Mutating a nanobody against the enamine deaminase RidA

The target is the enamine deaminase RidA: MQRRLISSGSPFEKPIGFSRAVRVGNTIAVSGTAPIAPGGGTAYPGDLYRQTLTCIEIIKDAIEKAGGGLEDVIRTRIMLVDITRWQEAASAHGKFFGDIRPASTFVEVSRFIDADWLVEMEADCVVA

The starting nanobody, numbered sequentially rather than by an antibody scheme: QVKLEESGGGSVQTGGSLRLTCAASGRIDETYAFGWFRQAPGKEREFVSGIFLLDGYTGYADSVKGRFTISRDNAKNTVDLQMNSLKPEDTAIYYCAAEDMRYPHYGPGENLYWGQGTQVTVSS

Structure prediction before any mutation:
């Protein structure tokens, strides 16, 4: 099966060994996704609900570049710095995935690269 | 608001040495990485060497390992590439890049900066 790398445009992709997303056949894997505002920086500091919406929008765009859609998502991982707020992230997730219902994990992590990120997400897809 | 200025390019004979310097101005913090990249005529731009500012970790393309050394001067906000044992295959325009490594998955924006390039020519 042919391996297709969806580039983020970063010149450090090769030396670090990463892509925005990878497609092999009908399978798409989307890299860890933080709530990044257009032009850089953190979208909606302090607002977990809107940060989660932002992550999903960025994931959606990456999937589309790989030739898929959100309806193809079978797995989401939602990593939080504060698991006690998981319902806020779940509400945003439900807005996008209520009818798609991927296999999902909500989990606490110690921290992210940017202290303003309350959430980071990954997604896996299978295109029918 | 980061500017990168490269210097040190030129012409040398096979086996010679050159030292490239990338001077950065503007706001740079520990989340940045610096890299040297090169582009020969008719080829795609390729990674040469990089340094992560957080911990000083360095990386090299296989084609330059053992011959090139990247180093940073914390006080001067410069990153140097010492190029020894130069070969004709090293002939290229060399570019310095700096990227805020919090954001590499999101494409070019205010997080990625390039220098204008400096020519390195290695003659037989």
């Amino acid at each position: 099966m042919q391996r297709r790398l969806i580039s983020s445009g970063s010149p450090f992709e090769k030396p670090i060994g990463f892509s925005r997303a990878v497609r092999v056949g009908n399978t798409i894997a989307v890299s860890g996704t933080a709530p990044i505002a257009p032009g850089g920086g953190t979208a909606y500091p302090g607002d977990l609900y809107r940060q989660t919406l932002t992550c999903i929008e960025i994931i959606k765009d990456a999937i589309e570049k790989a030739g898929g859609g959100l309806e193809d998502v079978i797995r989401t991982r939602i990593m939080l710095v504060d698991i006690t707020r998981w319902q806020e992230a779940a509400s945003a997730h439900g807005k996008f995935f209520g009818d798609i219902r991927p296999a999902s994990t909500f989990v606490e992590v110690s921290r992210f690269i940017d202290a303003d990120w309350l959430v980071e997400m990954e997604a896996d897809c299978v295109v029918a | 608001q980061v500017k990168l200025e490269e210097s040190g390019g030129g012409s040398v004979q096979t086996g010679g040495s050159l030292r490239l310097t990338c001077a950065a101005s503007g706001r740079i913090d520990e989340t940045y990485a610096f890299g040297w990249f090169r582009q020969a005529p008719g080829k795609e731009r390729e990674f040469v060497s990089g340094i992560f500012l957080l911990d000083g970790y360095t990386g090299y393309a296989d084609s330059v390992k053992g011959r090139f050394t990247i180093s940073r001067d914390n006080a001067k906000n410069t990153v140097d590439l010492q190029m020894n044992s130069l070969k004709p295959e090293d002939t290229a325009i060399y570019y310095c890049a700096a990227e805020d490594m919090r954001y590499p998955h999101y494409g070019p924006g205010e997080n990625l900066y390039w220098g204008q390039g400096t020519q390195v020519t290695v003659s037989s």

Every structure and outcome here is a computer prediction, and none has been measured at the bench.

1. The first variant changes the nanobody's phenylalanine 52 to histidine and tyrosine 103 to arginine, and it scores below the starting design, which remains the reference. Phe52, in CDR2, lies against the target's Ile16, while Tyr103, in CDR3, rests on the target's Ile36 and Gly41 and hydrogen bonds to Asp114. The variant cannot be placed reliably. Both mutations put more polar groups against nonpolar surface, but their effects cannot be separated.

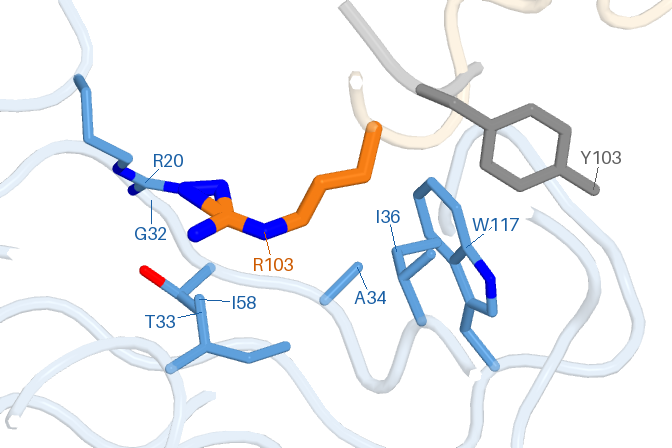
Tyrosine 103 to arginine near the target's Thr33, Ala34, Ile36 and Trp117, with the old side chain gray, the new one orange and target residues blue. Only one of the repeated predictions is pictured each time, with dashes for its possible hydrogen bonds; only those that persist from model to model count as bonds in the text.

2. Glutamate 99 to aspartate with tyrosine 106 to tryptophan, both in CDR3, is a predicted loss. In the reference, Glu99 hydrogen bonds to the target's Ser10 and touches Phe12, and Tyr106 leans on Ile36. Again no dependable pose emerges. Aspartate may be too short to reach the serine, or the indole too bulky for its site.

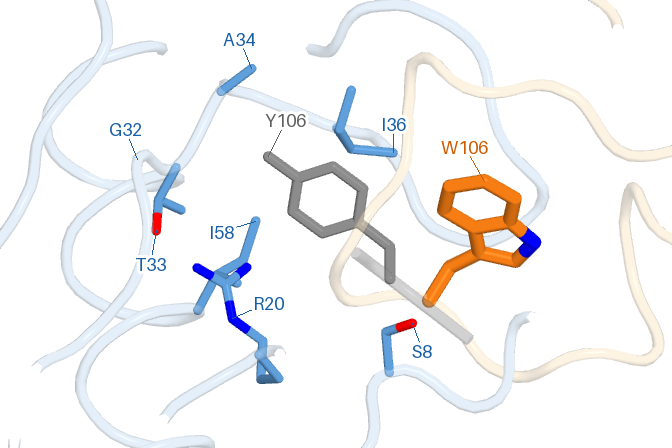
Tyrosine 106 to tryptophan, with the target's Arg20, Gly32, Ala34, Ile36 and Ile58.

3. Alanine 97 to leucine, at the base of CDR3, scores above the reference and replaces it. The alanine only grazes the target's Phe12, whereas leucine reaches both Pro11 and Phe12, apparently filling spare room beside these nonpolar rings. The nanobody's Phe37 gives up its own contact with Phe12, and Tyr103 gains a hydrogen bond to the backbone of the target's Gly41.

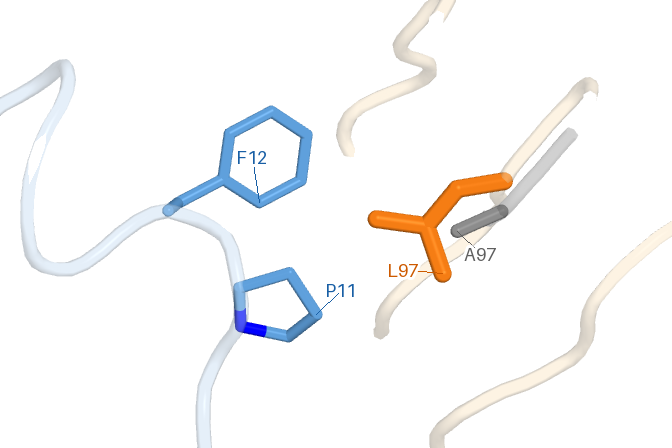
Alanine 97 to leucine beside the target's Pro11 and Phe12.

4. Glycine 35 to tyrosine, leucine 97 to tryptophan and histidine 105 to leucine together give a large predicted loss. Gly35 in CDR1 is just within reach of the target's Phe12, Leu97 is seated against Pro11 and Phe12, and His105 in CDR3 brushes Ser8. The variant has no trustworthy pose. Adding two big aromatics near the same phenylalanine could well overcrowd it, though the histidine mutation may also contribute.

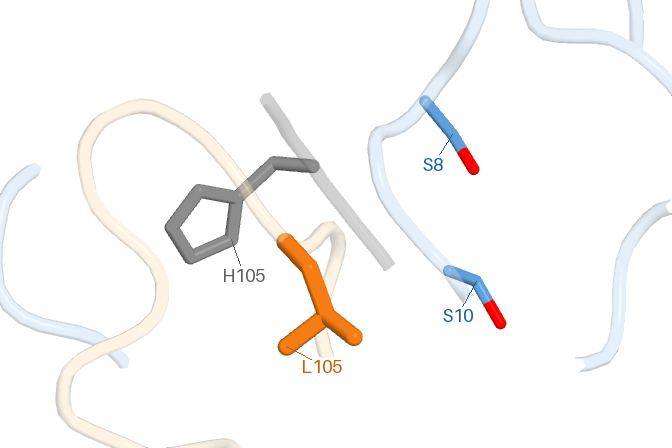
Histidine 105 to leucine near the target's Ser8 and Ser10, with the variant laid onto the earlier design's pose.

5. With phenylalanine 34 to serine in CDR1 and leucine 54 to phenylalanine in CDR2, the design falls below the reference. Phe34 hardly meets the target's Phe12 and Leu54 has no consistent partner, so direct contacts do not explain why the pose becomes uncertain. Position 34 usually points into a nanobody's core, and serine there may weaken the support for CDR1.

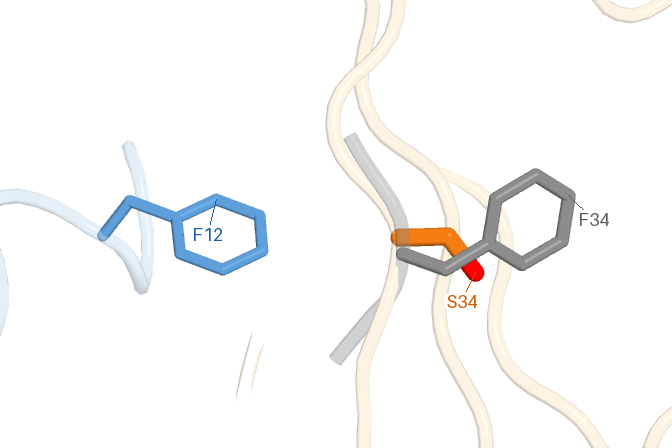
The nanobody's phenylalanine 34 to serine, with the target's Phe12.

6. Alanine 33 to isoleucine, alone in CDR1, comes out as a predicted loss, so the Leu97 design stays the reference. Both side chains touch the target's Phe12, and the larger one finds no new partner. The contacts offer no clear reason for the drop.

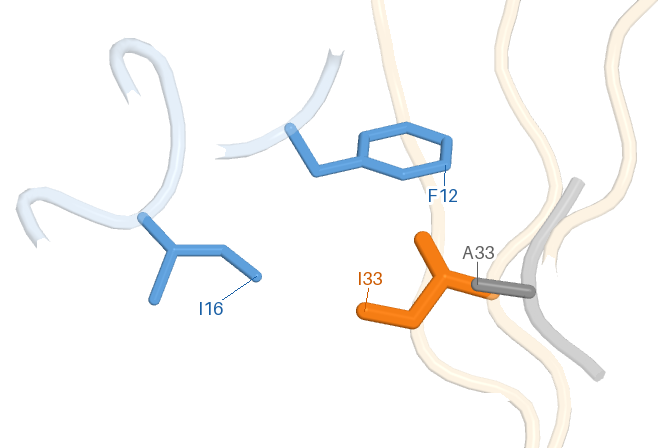
The nanobody's alanine 33 to isoleucine beside the target's Phe12 and Ile16.

7. Alanine 33 to isoleucine returns, now with proline 104 to leucine in CDR3, and the pair scores above the reference and is carried forward. Ile33 still meets the target's Phe12. Where Pro104 touched only Phe18, Leu104 spans Phe12 and Phe18, and its backbone hydrogen bonds to Ser8. The nanobody's Phe37 regains Phe12 as Met101 loses it, His105 reaches the target's Ser31, and Tyr106 bonds to the backbone of Gly32. Comparison with variant 6 credits the gain to Leu104, at least alongside Ile33. It probably fits the two aromatic rings better while freeing a backbone that proline had constrained.

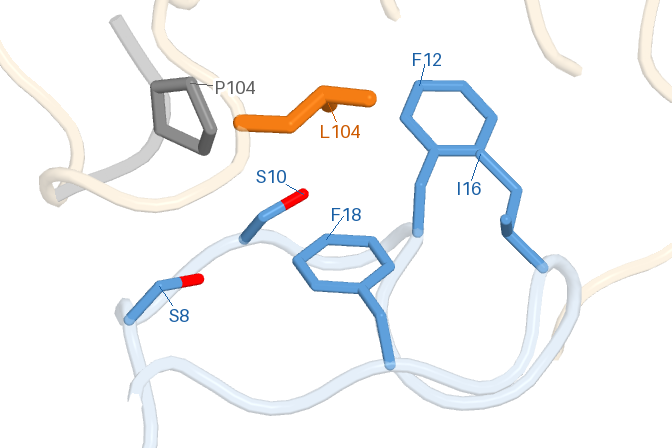
Proline 104 to leucine, with the target's Ser8, Phe12 and Phe18.

8. Leucine 54 to isoleucine puts the design below the new reference. Neither residue holds a lasting contact with the target, so the interface does not account for this. Branching closer to the backbone might alter the shape of CDR2, but that is a guess.

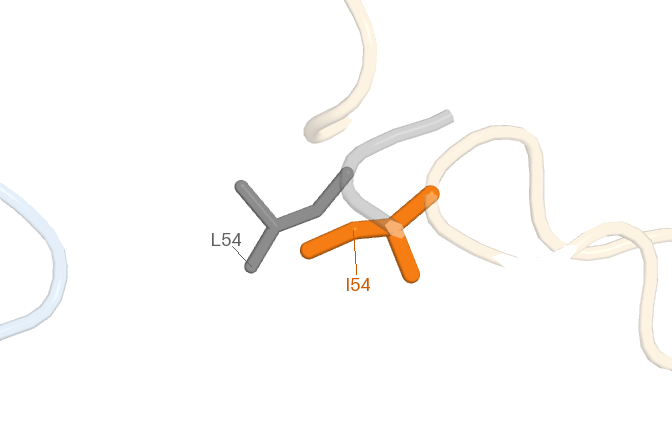
Leucine 54 to isoleucine, with no target residue close enough to draw.

9. Phenylalanine 52 to alanine, glutamate 99 to glutamine and tyrosine 106 to asparagine bring a large predicted gain, and this variant becomes the reference. Ala52 lets go of the target's Ile16, while Gln99 keeps the Ser10 hydrogen bond and the Phe12 contact without the charge. Tyr106 had bonded to the backbones of the target's Gly32 and Ala34 and touched Thr33, Ile36 and Ile58; Asn106 retains only Ile58. The nanobody's His105 now takes over the Gly32 bond and Pro108 settles against the target's Gly39 and Gly40, although Gly107 loses its backbone bond to Ser8. A smaller residue at 106 may let CDR3 sit more comfortably, but no one mutation can be given the credit.

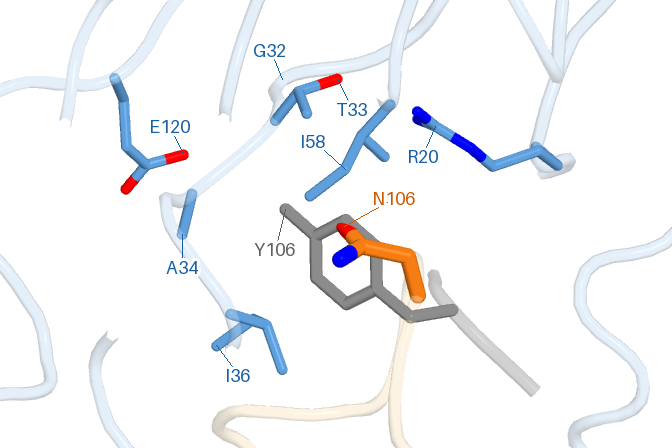
Tyrosine 106 to asparagine among the target's Gly32, Thr33, Ala34, Ile36 and Ile58.

10. Isoleucine 33 to alanine, tyrosine 103 to arginine and leucine 112 to isoleucine score far below the reference. Ala33 and Ile112, the latter in CDR3, keep their respective contacts with the target's Phe12 and Pro11. Arg103 holds Ile36 but lacks the tyrosine's contact with Gly40 and its bond to the Gly41 backbone. Leu104 also leaves Phe12, and His105 trades its Gly32 bond for one to Arg20. A flat ring plausibly suits the target's glycine-rich loop better than a flexible, charged chain, though the other mutations may share the blame.

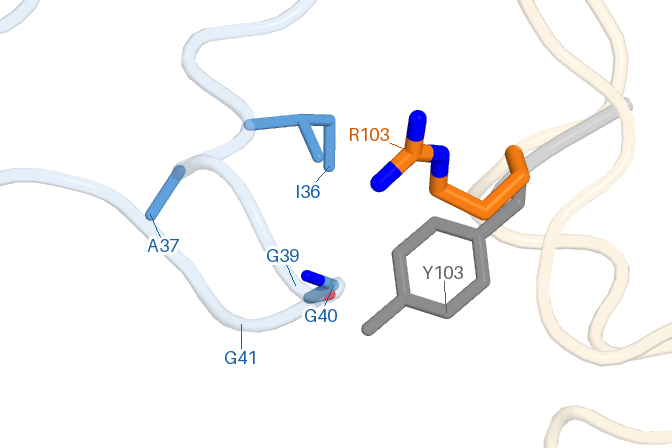
Tyrosine 103 to arginine next to the target's Ile36, Gly40 and Gly41.

11. Another large predicted loss follows from threonine 31 to isoleucine, tyrosine 103 to glutamate and proline 108 to glycine. Ile31 in CDR1 preserves the threonine's contact with the target's Ile113. Glu103, however, only skims Ile36, Gly40 and Gly41, and Gly108 abandons Gly39 and Gly40, merely brushing Ser8. The nanobody's Arg102 loses Ile113, and Leu104 its bond to Ser8. Removing both rings that cover the glycine-rich loop probably loosens CDR3 as a whole.

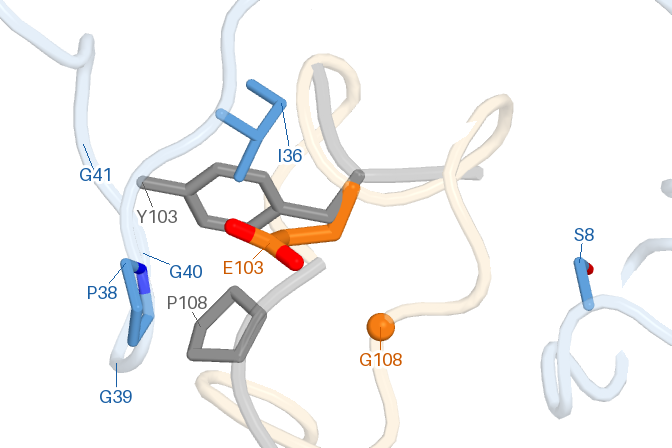
Tyrosine 103 to glutamate and proline 108 to glycine, with the target's Ser8, Ile36 and Gly39 to Gly41.

12. Isoleucine 33 to phenylalanine with leucine 104 to valine lands far below the reference. Both new residues touch the target's Phe12, but Val104 has neither the leucine's reach to Phe18 nor its backbone bond to Ser8. The pose shifts: Tyr103 bonds to the target's Asp114, while the nanobody's Phe37 leaves Phe12, Phe47 leaves Pro15 and Thr31 leaves Ile113. Valine seems too short to bridge the two phenylalanines, and the added bulk at 33 may help displace the nanobody.

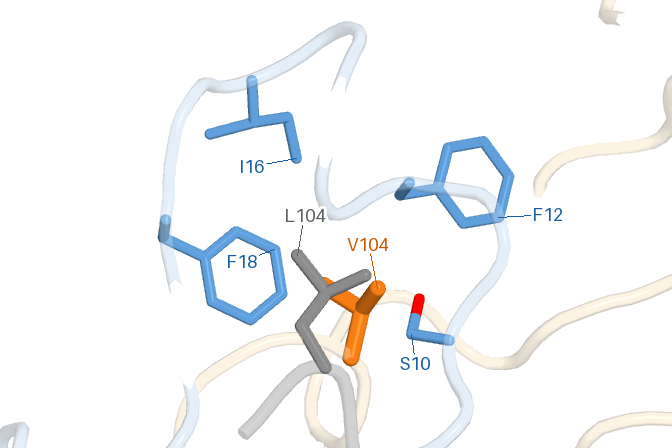
Leucine 104 to valine, with the target's Ser10, Phe12, Ile16 and Phe18.

13. Leucine 97 to threonine, tyrosine 103 to histidine and leucine 112 to phenylalanine amount to a large predicted loss. Thr97 keeps the target's Phe12 but drops Pro11, and His103 keeps Ile36 but drops Gly40 and the Gly41 hydrogen bond. Pro108 comes away from the glycine-rich loop too. Phe112 adds the target's Gly9 to its Pro11 contact, which seems not to make up for the shorter side chains at 97 and 103.

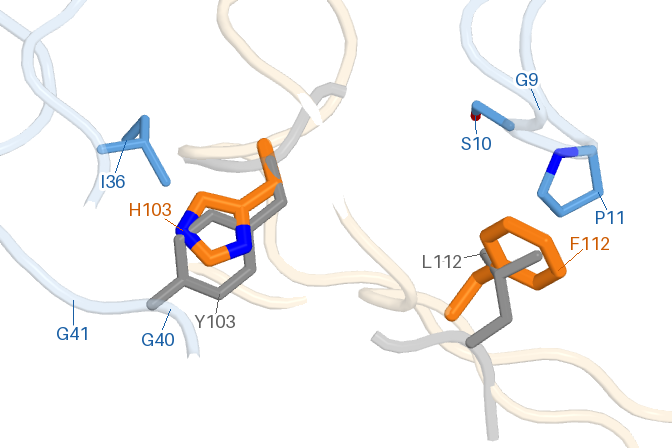
Tyrosine 103 to histidine and leucine 112 to phenylalanine, with the target's Gly9, Pro11, Ile36, Gly40 and Gly41.

14. The variant carrying isoleucine 33 to valine, asparagine 106 to phenylalanine and leucine 112 to phenylalanine scores far below the reference. Val33 stays on the target's Phe12, and Phe112 again covers Gly9 and Pro11. Phe106 leaves Ile58 for Ile113, Trp117 and Glu120, and its backbone bonds to the target's Arg20 and Ala34. Meanwhile His105 loses its Gly32 bond, Pro108 loses Gly39 and Thr31 loses Ile113. The ring may win its new contacts by pulling CDR3 out of a better arrangement, though the mutations are not tested separately.

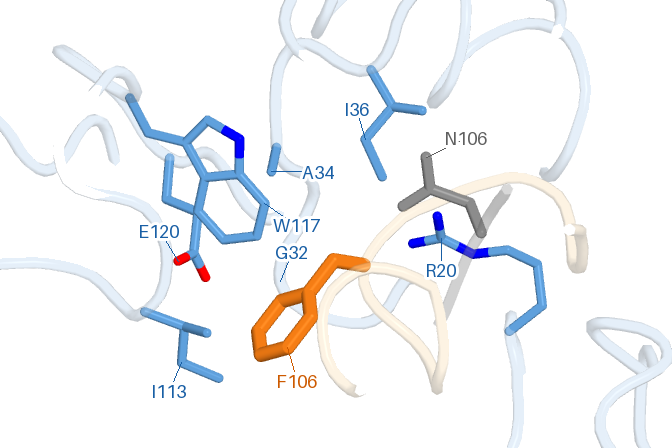
Asparagine 106 to phenylalanine near the target's Arg20, Ala34, Ile113, Trp117 and Glu120, with the old binder laid onto the new pose.

15. Leucine 97 to tryptophan, this time alone, is a large predicted loss. Leucine sits against the target's Pro11 and Phe12, and with tryptophan the complex has no reliable pose. The space probably cannot hold an indole, which could also be enough to explain variant 4.

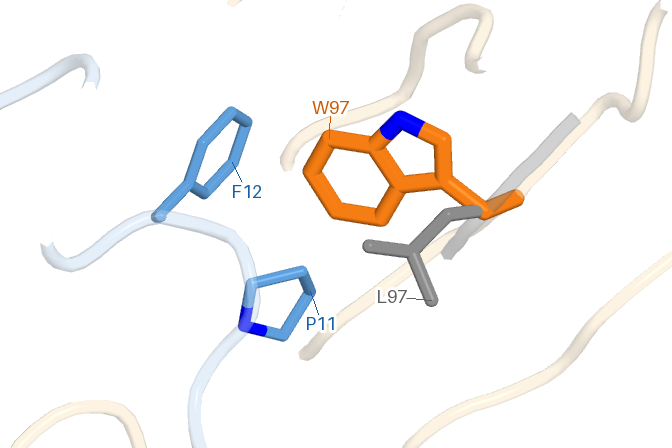
Leucine 97 to tryptophan beside the target's Pro11 and Phe12.

16. Phenylalanine 34 to valine with leucine 97 to valine scores below the reference. Val34 loses the phenylalanine's faint touch on the target's Phe12, and Val97, like threonine before it, reaches Phe12 but not Pro11. Farther off, Asn106 moves from the target's Ile58 to Ile36, and Pro108 leaves Gly39 and Gly40. This fits a need for leucine's length at 97, although the mutation at 34 may matter too.

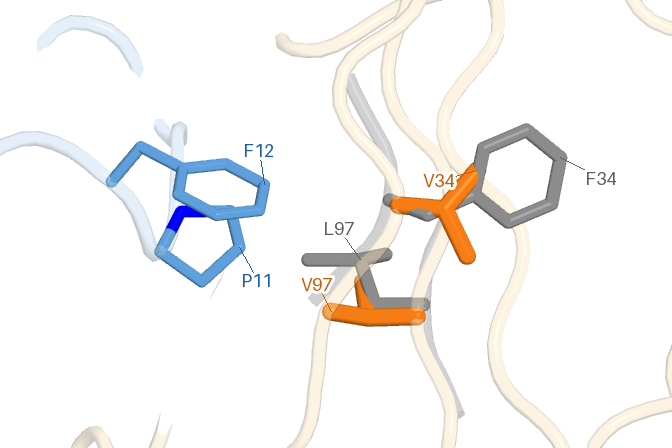
Leucine 97 to valine and phenylalanine 34 to valine, with the target's Pro11 and Phe12.

The best design is variant 9, which scores far above the start and has a confidently predicted interface. It differs from the start at Ile33, Ala52, Leu97, Gln99, Leu104 and Asn106.

Its sequence is: QVKLEESGGGSVQTGGSLRLTCAASGRIDETYIFGWFRQAPGKEREFVSGIALLDGYTGYADSVKGRFTISRDNAKNTVDLQMNSLKPEDTAIYYCLAQDMRYLHNGPGENLYWGQGTQVTVSS

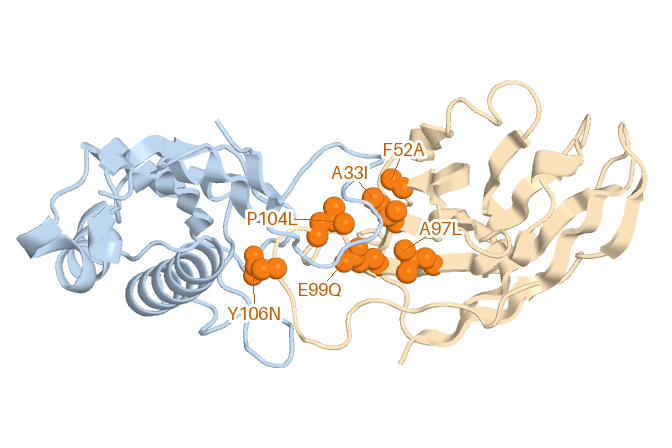
The whole final complex, with the target pale blue, the nanobody pale orange and the side chains that differ from the start as orange spheres.

The predictions favor a binder that surrounds the target's Pro11, Phe12 and Phe18 with nonpolar side chains of the right size. The best evidence is for leucine at 97, reaching Pro11 and Phe12, and leucine at 104, bridging Phe12 and Phe18 with a backbone bond to Ser8. The nanobody's Ile33, Phe37, Leu112 and Trp114 complete this patch, with Phe47 on the target's Pro15 and Gln99 hydrogen bonding to Ser10. Ile33 is unfavorable when introduced alone, so its own value is uncertain.

Across the rest of the site, the favored design has Tyr103 and Pro108 covering the target's loop from Ile36 to Gly41, His105 bonding to the Gly32 backbone, and a small polar residue at 106 beside Ile58. Arg102, never varied, forms a salt bridge with the target's Asp114 and lies against Ile113 and Trp117.

The predictions argue against tryptophan at 97 and, less firmly because the mutations come in groups, against shorter residues at 97 or 104, replacing Tyr103 or the nanobody's Phe34, and a large aromatic at 106. They favor a CDR3 that fits the whole site over any one residue that simply touches more of it.